User: How does an antibody grip a site that is part greasy helix and part charged loop, with acids and arginines only a few residues apart? The target is an excisionase family DNA binding domain from Meiothermus granaticius, and the binder is an antibody Fv.

Target: MQTSMVNGGAASAERESKAKLAYSVEEFAQAVGLSRNHAYALVRGGIVKAVRAGSRWVIPIKAVECWLEDKDDCAGRNR

Starting design: VH: QVQLVQSGAEVKKPGSSVKVSCKASGYTFTTYRINWVRQAPGQGLEWMGEIKPKYDKTYYNEKFKAKATITADKSTSTAYMELSSLRSEDTAVYYCARWDHIFRGVLEYWGQGTTVTVSS VL: DIQMTQSPSSLSASVGDRVTITCRASQDINGMLNWYQQKPGKAPKLLIYYADFLESGVPSRFSGSGSGTDFTFTISSLQPEDIATYFCQQGDNYPGTFGGGTKVEIK

Predicted starting complex, target first:
Amino acid sequence: MQTSMVNGGAASAERESKAKLAYSVEEFAQAVGLSRNHAYALVRGGIVKAVRAGSRWVIPIKAVECWLEDKDDCAGRNR
Amino acid sequence: QVQLVQSGAEVKKPGSSVKVSCKASGYTFTTYRINWVRQAPGQGLEWMGEIKPKYDKTYYNEKFKAKATITADKSTSTAYMELSSLRSEDTAVYYCARWDHIFRGVLEYWGQGTTVTVSS
Amino acid sequence: DIQMTQSPSSLSASVGDRVTITCRASQDINGMLNWYQQKPGKAPKLLIYYADFLESGVPSRFSGSGSGTDFTFTISSLQPEDIATYFCQQGDNYPGTFGGGTKVEIK
Repeated sequence: MQTSMVNGGAASAERESKAKLAYSVEEFAQAVGLSRNHAYALVRGGIVKAVRAGSRWVIPIKAVECWLEDKDDCAGRNR
Repeated sequence: QVQLVQSGAEVKKPGSSVKVSCKASGYTFTTYRINWVRQAPGQGLEWMGEIKPKYDKTYYNEKFKAKATITADKSTSTAYMELSSLRSEDTAVYYCARWDHIFRGVLEYWGQGTTVTVSS
Repeated sequence: DIQMTQSPSSLSASVGDRVTITCRASQDINGMLNWYQQKPGKAPKLLIYYADFLESGVPSRFSGSGSGTDFTFTISSLQPEDIATYFCQQGDNYPGTFGGGTKVEIK
């Protein structure tokens, strides 16, 4: 198998990459317990700060932390 | 279950003030914002302002900035809105509602409303 | 402030009819458009968020669509319990402005 079992390997690779500074939308969704579609809506709507890199969104981990703490100036917009 | 329970109806004279309470339960009070919304008789909804209880930080709709003072008491999980220098046009139902900035960015949970009537 | 123009202000329809309500924002609101139902004497109840996401427990006859500045709320088959006033609200920027409301009645 198994794509889900590559597995625990895919999740491990992402954890090793956690020295990295940002999430993909899928990683963001998993990190905060949202569906993929919901995570995309938050990112497109500017609820959390994100940067477009080609066809992908890049969500800084510090932006996610700021948003979770509801600090001022954390959103990609004024609210 | 998340609940927001507001204080009871008030009848006030012009020139007086009123303080409406909004007691939150069923969640960690400091994690979410509390918003205040008013509805004058037969009218639509107007957003008045919000508080972030964690930081004791408020933001007001400019229309209500001189009328309303929004506060929170973290020890009792209660938000307050005080309306000063009451006039007849302040007669309305006042709602508190929880803003979910974390997962939805919406007003999902509402208090039952507090009717404030200002008459001579 | 972002102006939210909701139409119609009222409508009457028969049970089973498709009902459509529109909401127009004075600027792009990035899909941050919510729909609420309010019955007389009750607090508003969230039905739709982010233009087209259905809140948990809300019947599937309710739906929303739209982007940019133009948004639509639809009841696919009006039921007697849907008599209420419906409001849109933008959540994009302060202040979180509501539309003027649409009162829905049964003929």

Expert: The starting design divides the work. Its light chain and CDR-H3 cover the target's His38, Ala41, Leu42, Ile47 and Trp67, while basic heavy-chain residues meet Glu69, Asp70 and Asp72, and H:Glu50 pairs with Arg79. The structures and the effect of each change are inferred by computation, not measured.

H: and L: mark the binder's heavy and light chains, and unprefixed residues are the target's. Numbering is sequential along each chain. The baseline is the best design so far.

User: What happens with H:R33P, H:Y55N and L:Y94W together?

Expert: The predicted effect is strongly negative. In the baseline, H:Arg33 forms a salt bridge with Asp70, H:Tyr55 hydrogen-bonds to the Glu69 backbone, and L:Tyr94 rests on Arg79. The mutant cannot be placed reliably, so its contacts are unknown. Proline removes a charge and may distort CDR-H1, but no single change can be blamed.

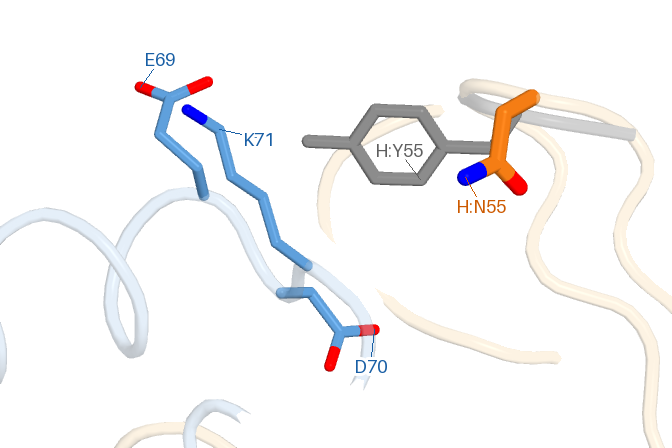
H:Y55N is overlaid on the earlier pose near Glu69, Asp70 and Lys71, with the old side chain gray, the new one orange and target residues blue. Dashes in these pictures mark polar contacts in a single prediction; the description keeps to bonds found in a majority of the models.

User: What about H:I102L, H:R104K and L:M32L?

Expert: The predicted effect is positive, and this mutant becomes the baseline. H:Leu102 keeps isoleucine's contact with Trp67 and adds Leu68. H:Lys104 lies against Ile47, though near the like charge of Arg77, whereas arginine only grazes His38. L:Leu32 covers Gly45 as well as Ile47. Fuller nonpolar packing plausibly outweighs a lost hydrogen bond between the H:His101 backbone and Trp67, but the credit belongs to the set.

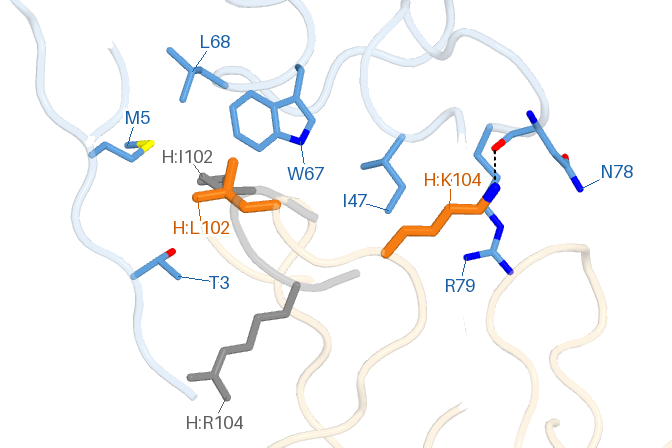
H:I102L and H:R104K are shown with target residues including Ile47, Trp67 and Leu68.

User: And H:Y55N by itself?

Expert: Its predicted effect is neutral, so the baseline stays. Tyrosine bonds to the Glu69 backbone and lies along Asp70 and Lys71, while asparagine hydrogen-bonds to Asp72. That bond may offset the losses, which include salt bridges from H:Lys54 and H:Lys57.

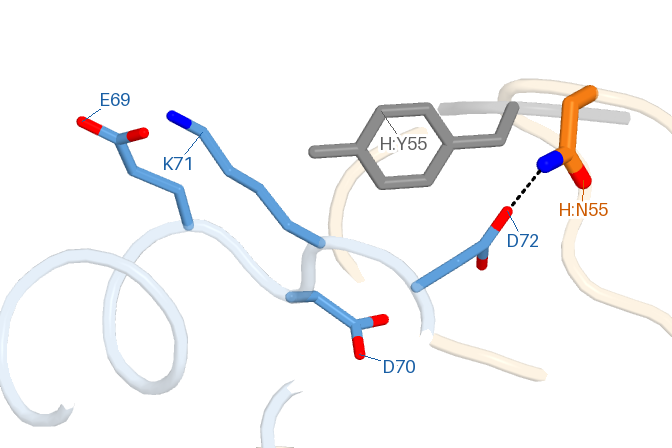
H:Y55N is shown beside Glu69, Asp70, Lys71 and Asp72.

User: How do H:E108Y, L:F53S and L:D92T fare?

Expert: Together they have a negative predicted effect. Serine gives up the packing of L:Phe53 on Asn37, His38 and Ala41, threonine loses the salt bridge from L:Asp92 to Arg77, and the binder shifts. Neither H:Glu108 nor its replacement holds a steady contact. This mutant alone cannot tell us which loss matters.

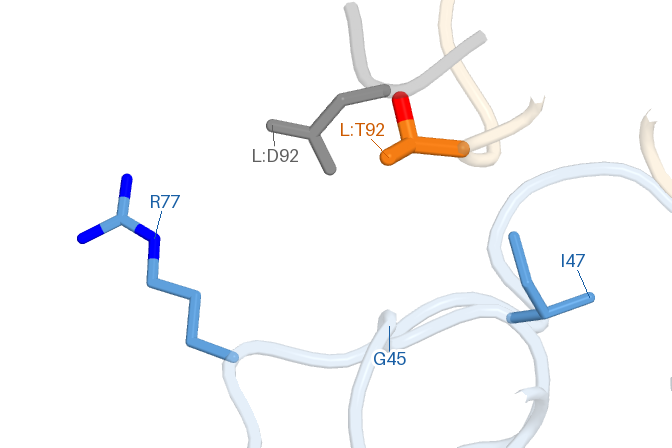
L:D92T is shown with Gly45, Ile47 and Arg77.

User: What does H:H101D do?

Expert: It has a large negative predicted effect. In CDR-H3, H:His101 hydrogen-bonds to the backbones of Trp67 and Leu68 and leans on Asp70. Aspartate keeps none of this, and H:Lys54 and H:Tyr55 lose their bonds to Glu69. A carboxylate is probably repelled by the backbone carbonyls and acids at the end of this helix.

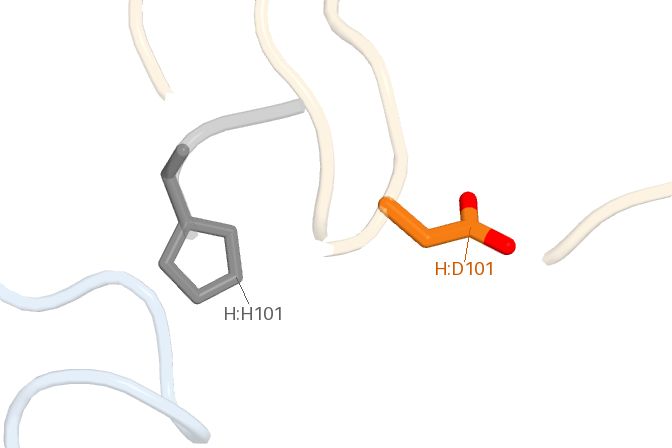
H:H101D is shown with the old binder laid onto the new pose.

User: What if L:D92T is made alone?

Expert: The predicted effect is neutral. This CDR-L3 residue trades its salt bridge for packing against Arg77 and a backbone-to-backbone hydrogen bond with Arg79. The bridge seems dispensable, which points to the other changes in the earlier triple mutant with L:F53S.

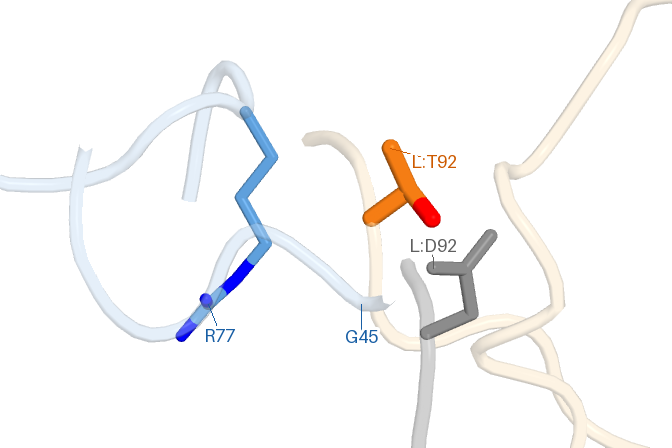
L:D92T appears beside Gly45 and Arg77.

User: And L:Y49L, in the framework?

Expert: This too is neutral in the prediction. Tyrosine packs against His38 and hydrogen-bonds to it, while leucine makes no lasting contact. Elsewhere H:Lys104 gains contacts with Trp67 and takes over the Asp70 salt bridge from H:Lys52, which may compensate. The baseline keeps tyrosine.

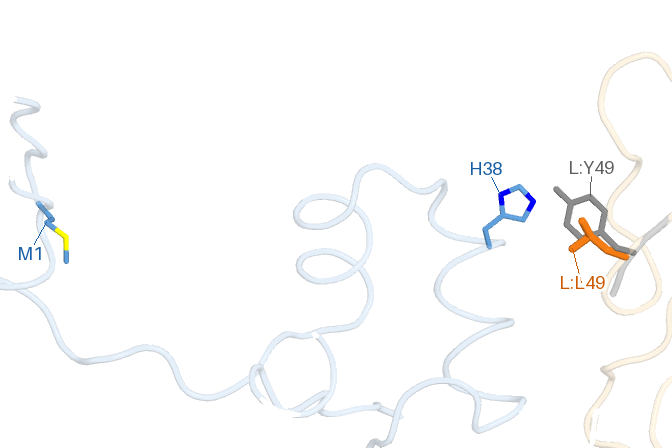
L:Y49L is shown with Met1 and His38.

User: What comes of H:Y109E?

Expert: The prediction is essentially unchanged. Neither side chain at this CDR-H3 position engages the target steadily, and H:Phe103 loses its contact with Leu34 at no evident cost.

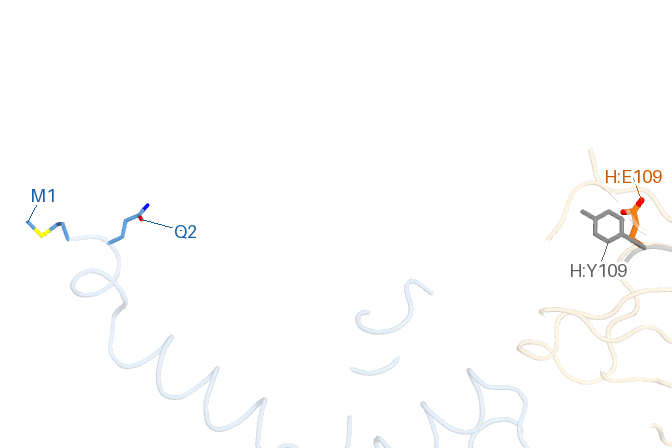
H:Y109E is shown with Met1 and Gln2.

User: How about L:F53I?

Expert: Here the predicted effect is negative. The CDR-L2 phenylalanine lies across Asn37, His38 and Ala41, but isoleucine finds no stable contact, and gains elsewhere do not make up for it. Hydrophobicity alone seems insufficient, as this helix face probably needs the ring's reach and flat surface.

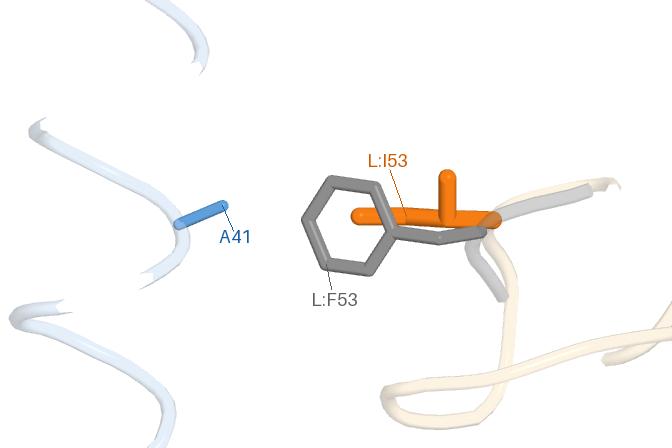
L:F53I is shown near Ala41, with the old binder laid onto the new pose.

User: What does L:Y49H give?

Expert: It gives a negative predicted effect. Histidine only brushes His38, without tyrosine's hydrogen bond, while L:Phe53 loses Asn37 and L:Leu32 loses Gly45. Since leucine is tolerated here, losing the hold on His38 cannot be the whole explanation. The difference may lie in those neighboring losses, or in the absence of the H:Lys104 gains seen with leucine.

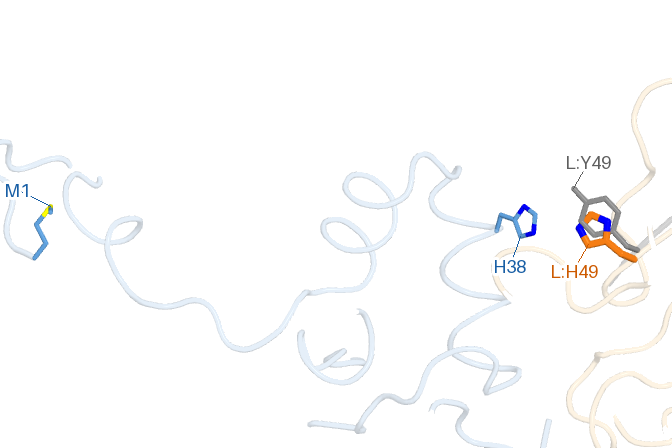
L:Y49H appears with Met1 and His38.

User: And L:Y94Q?

Expert: Its predicted effect is neutral. The CDR-L3 tyrosine rests against Arg79 and glutamine does not, which suggests that this packing contributes little.

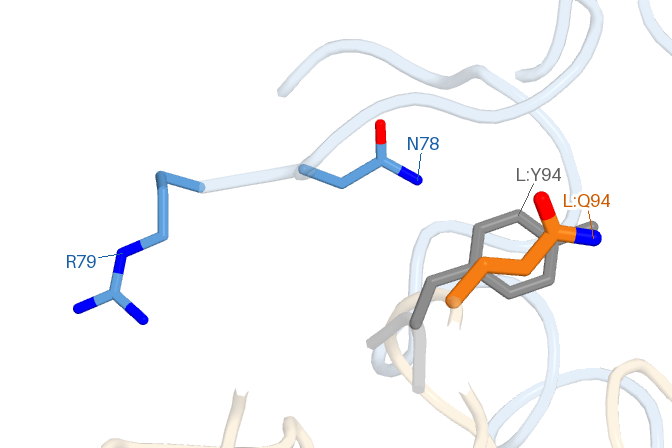
L:Y94Q is shown beside Asn78 and Arg79.

User: What about L:Y94H at the same position?

Expert: Again the prediction hardly moves. Histidine retains a ring but also lets go of Arg79, supporting the same reading. L:Tyr94 stays in the baseline.

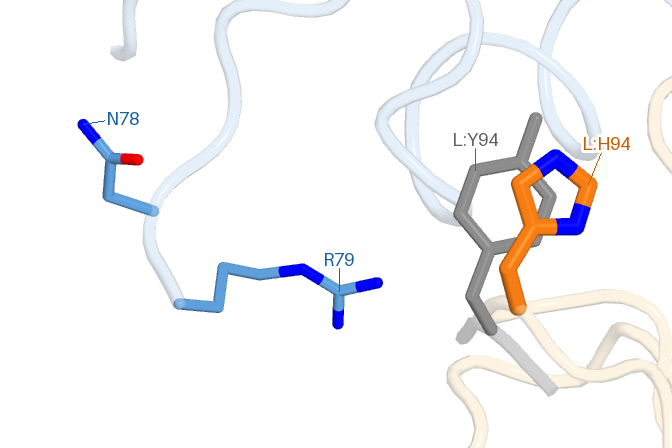
L:Y94H is shown beside Asn78 and Arg79.

User: How does H:Y109T turn out?

Expert: The predicted effect is neutral. Threonine, like tyrosine and glutamate, has no steady partner here. New packing of H:His101 on Leu68 and L:Asn30 on Arg77 brings no clear benefit.

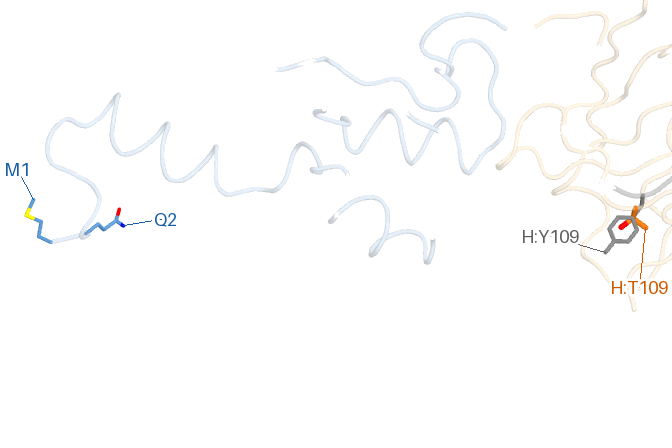
H:Y109T appears with Met1 and Gln2.

User: What happens with L:F53D?

Expert: The predicted effect is strongly negative. Aspartate loses all the ring's packing, and H:Leu102, H:Phe103 and L:Leu32 shed contacts too, despite some gains around Arg44, Gly45 and Trp67. A short, charged side chain is costly to bury, which may explain why it fares worse than isoleucine.

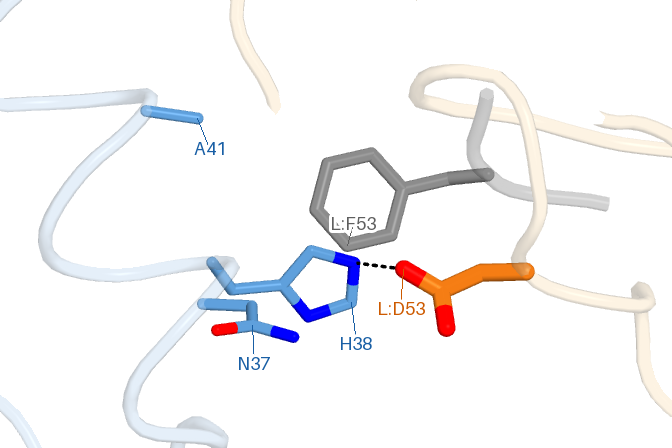
L:F53D is shown with Asn37, His38 and Ala41.

User: And H:H101K?

Expert: This change has a positive predicted effect and joins the baseline. Lysine gives up histidine's hydrogen bonds and merely grazes Leu68, so its own contacts do not explain the gain. H:Lys104 now packs against Trp67, bonds to its backbone and replaces H:Lys52 as a salt-bridge partner of Asp70. That rearrangement also accompanies the neutral L:Y49L, so it may not be the whole cause. Added positive charge near Glu69 and Asp70 plausibly helps, which fits the opposite outcome with aspartate.

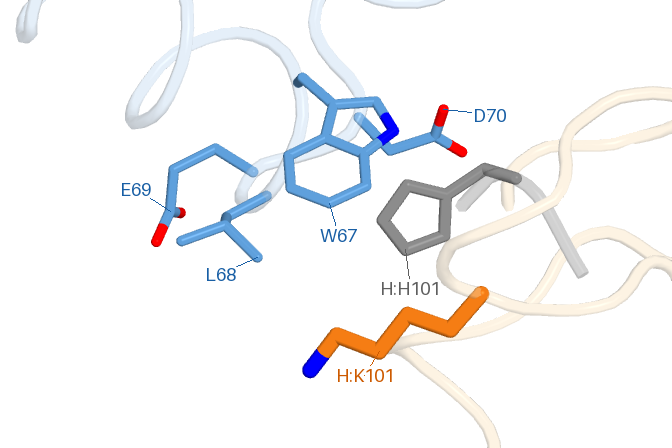
H:H101K is shown with Trp67, Leu68, Glu69 and Asp70.

User: What does H:W99E do?

Expert: The predicted effect is positive, and the baseline takes on this change as well. Although H:Trp99 touches Arg79 in the starting design, it has no steady contact by this stage. Glutamate forms a salt bridge with Arg79, and H:Glu50 regains its own. An idle ring apparently gives way to an acidic pocket for the target's terminal arginine.

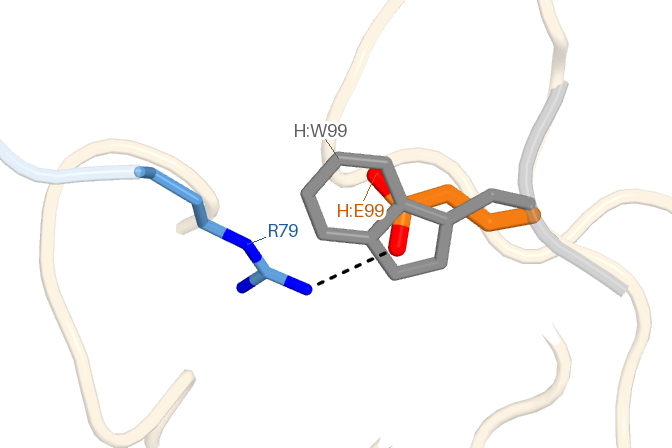
H:W99E is shown with Arg79.

User: How about L:N30R?

Expert: The predicted effect is neutral, so asparagine stays. In CDR-L1 it simply touches Gly45, whereas arginine adds hydrogen bonds to the Gly45 and Gly76 backbones and packs against Arg77. The cost of ordering a long side chain beside another positive charge may cancel those additions.

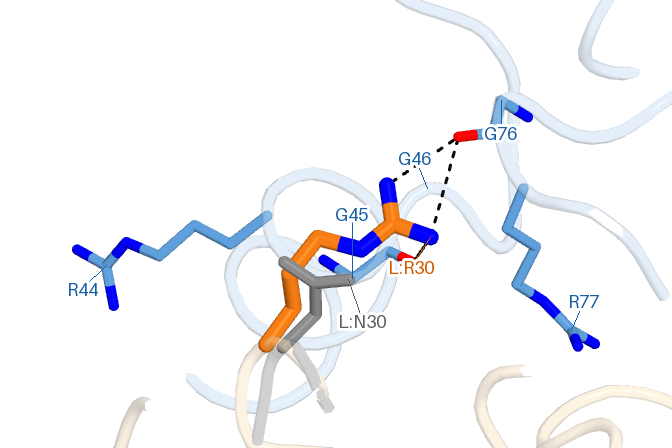
L:N30R is shown with Arg44, Gly45, Gly46, Gly76 and Arg77.

User: And H:Y55R, L:Y50Q and L:F53R together?

Expert: Their predicted effect is strongly negative. In the baseline, H:Tyr55 lies on Asp70 and Lys71, L:Tyr50 on Leu42 and Ile47, and L:Phe53 on Asn37, His38 and Ala41. No trustworthy pose emerges for the mutant. Losing these rings probably strips away too much packing, consistent with the other L:Phe53 mutants, though the changes cannot be separated.

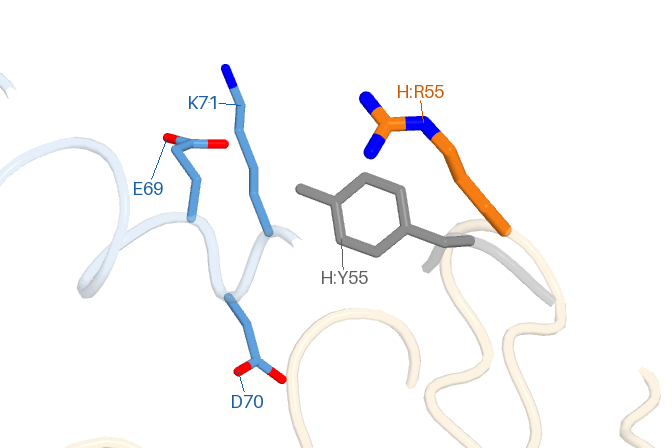
H:Y55R is overlaid on the earlier pose near Glu69, Asp70 and Lys71.

User: Which design comes out best overall?

Expert: It is the one carrying H:W99E, H:H101K, H:I102L, H:R104K and L:M32L. It is predicted to be far better than the start, and its interface is modelled with confidence.

Final design: VH: QVQLVQSGAEVKKPGSSVKVSCKASGYTFTTYRINWVRQAPGQGLEWMGEIKPKYDKTYYNEKFKAKATITADKSTSTAYMELSSLRSEDTAVYYCAREDKLFKGVLEYWGQGTTVTVSS VL: DIQMTQSPSSLSASVGDRVTITCRASQDINGLLNWYQQKPGKAPKLLIYYADFLESGVPSRFSGSGSGTDFTFTISSLQPEDIATYFCQQGDNYPGTFGGGTKVEIK

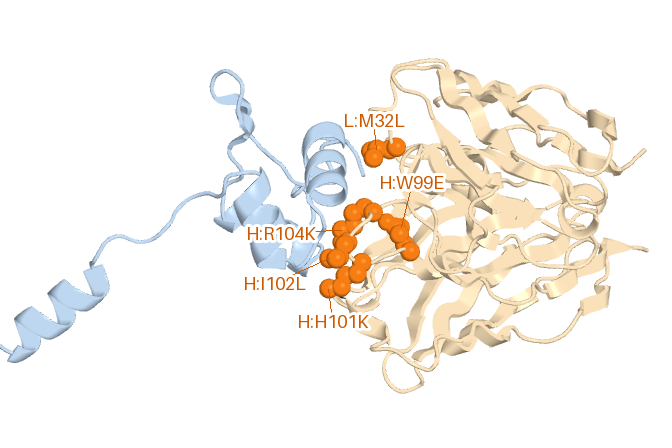
The whole final complex is shown with the target pale blue, the binder pale orange and side chains that differ from the start as orange spheres.

User: So what does this target want from a binder?

Expert: On and around the helices, the predictions favor aromatic and leucine packing. The clearest case is L:Phe53 against Asn37, His38 and Ala41, since every mutant that replaces it fares worse. L:Tyr50 and H:Phe103 cover the adjoining surface around Leu42, though neither is changed alone. H:Leu102 on Trp67, L:Leu32 on Gly45 and Ile47, and H:Lys104 reaching Ile47, Trp67 and Asp70 are favored as a group.

Along the charged loop, they favor matching charge locally: lysine at H:101 near the acidic stretch, but glutamate at H:99, which joins H:Glu50 on Arg79. H:Arg33, H:Lys52 and H:Lys57 supply further salt bridges to Asp70 or Asp72. Positions H:55, H:109, L:30, L:92 and L:94 tolerate the single changes tried without gaining from them, so extra contacts alone do not promise stronger predicted binding. The predictions argue against an acid at H:101, histidine at L:49, and removing the ring at L:53, especially for aspartate.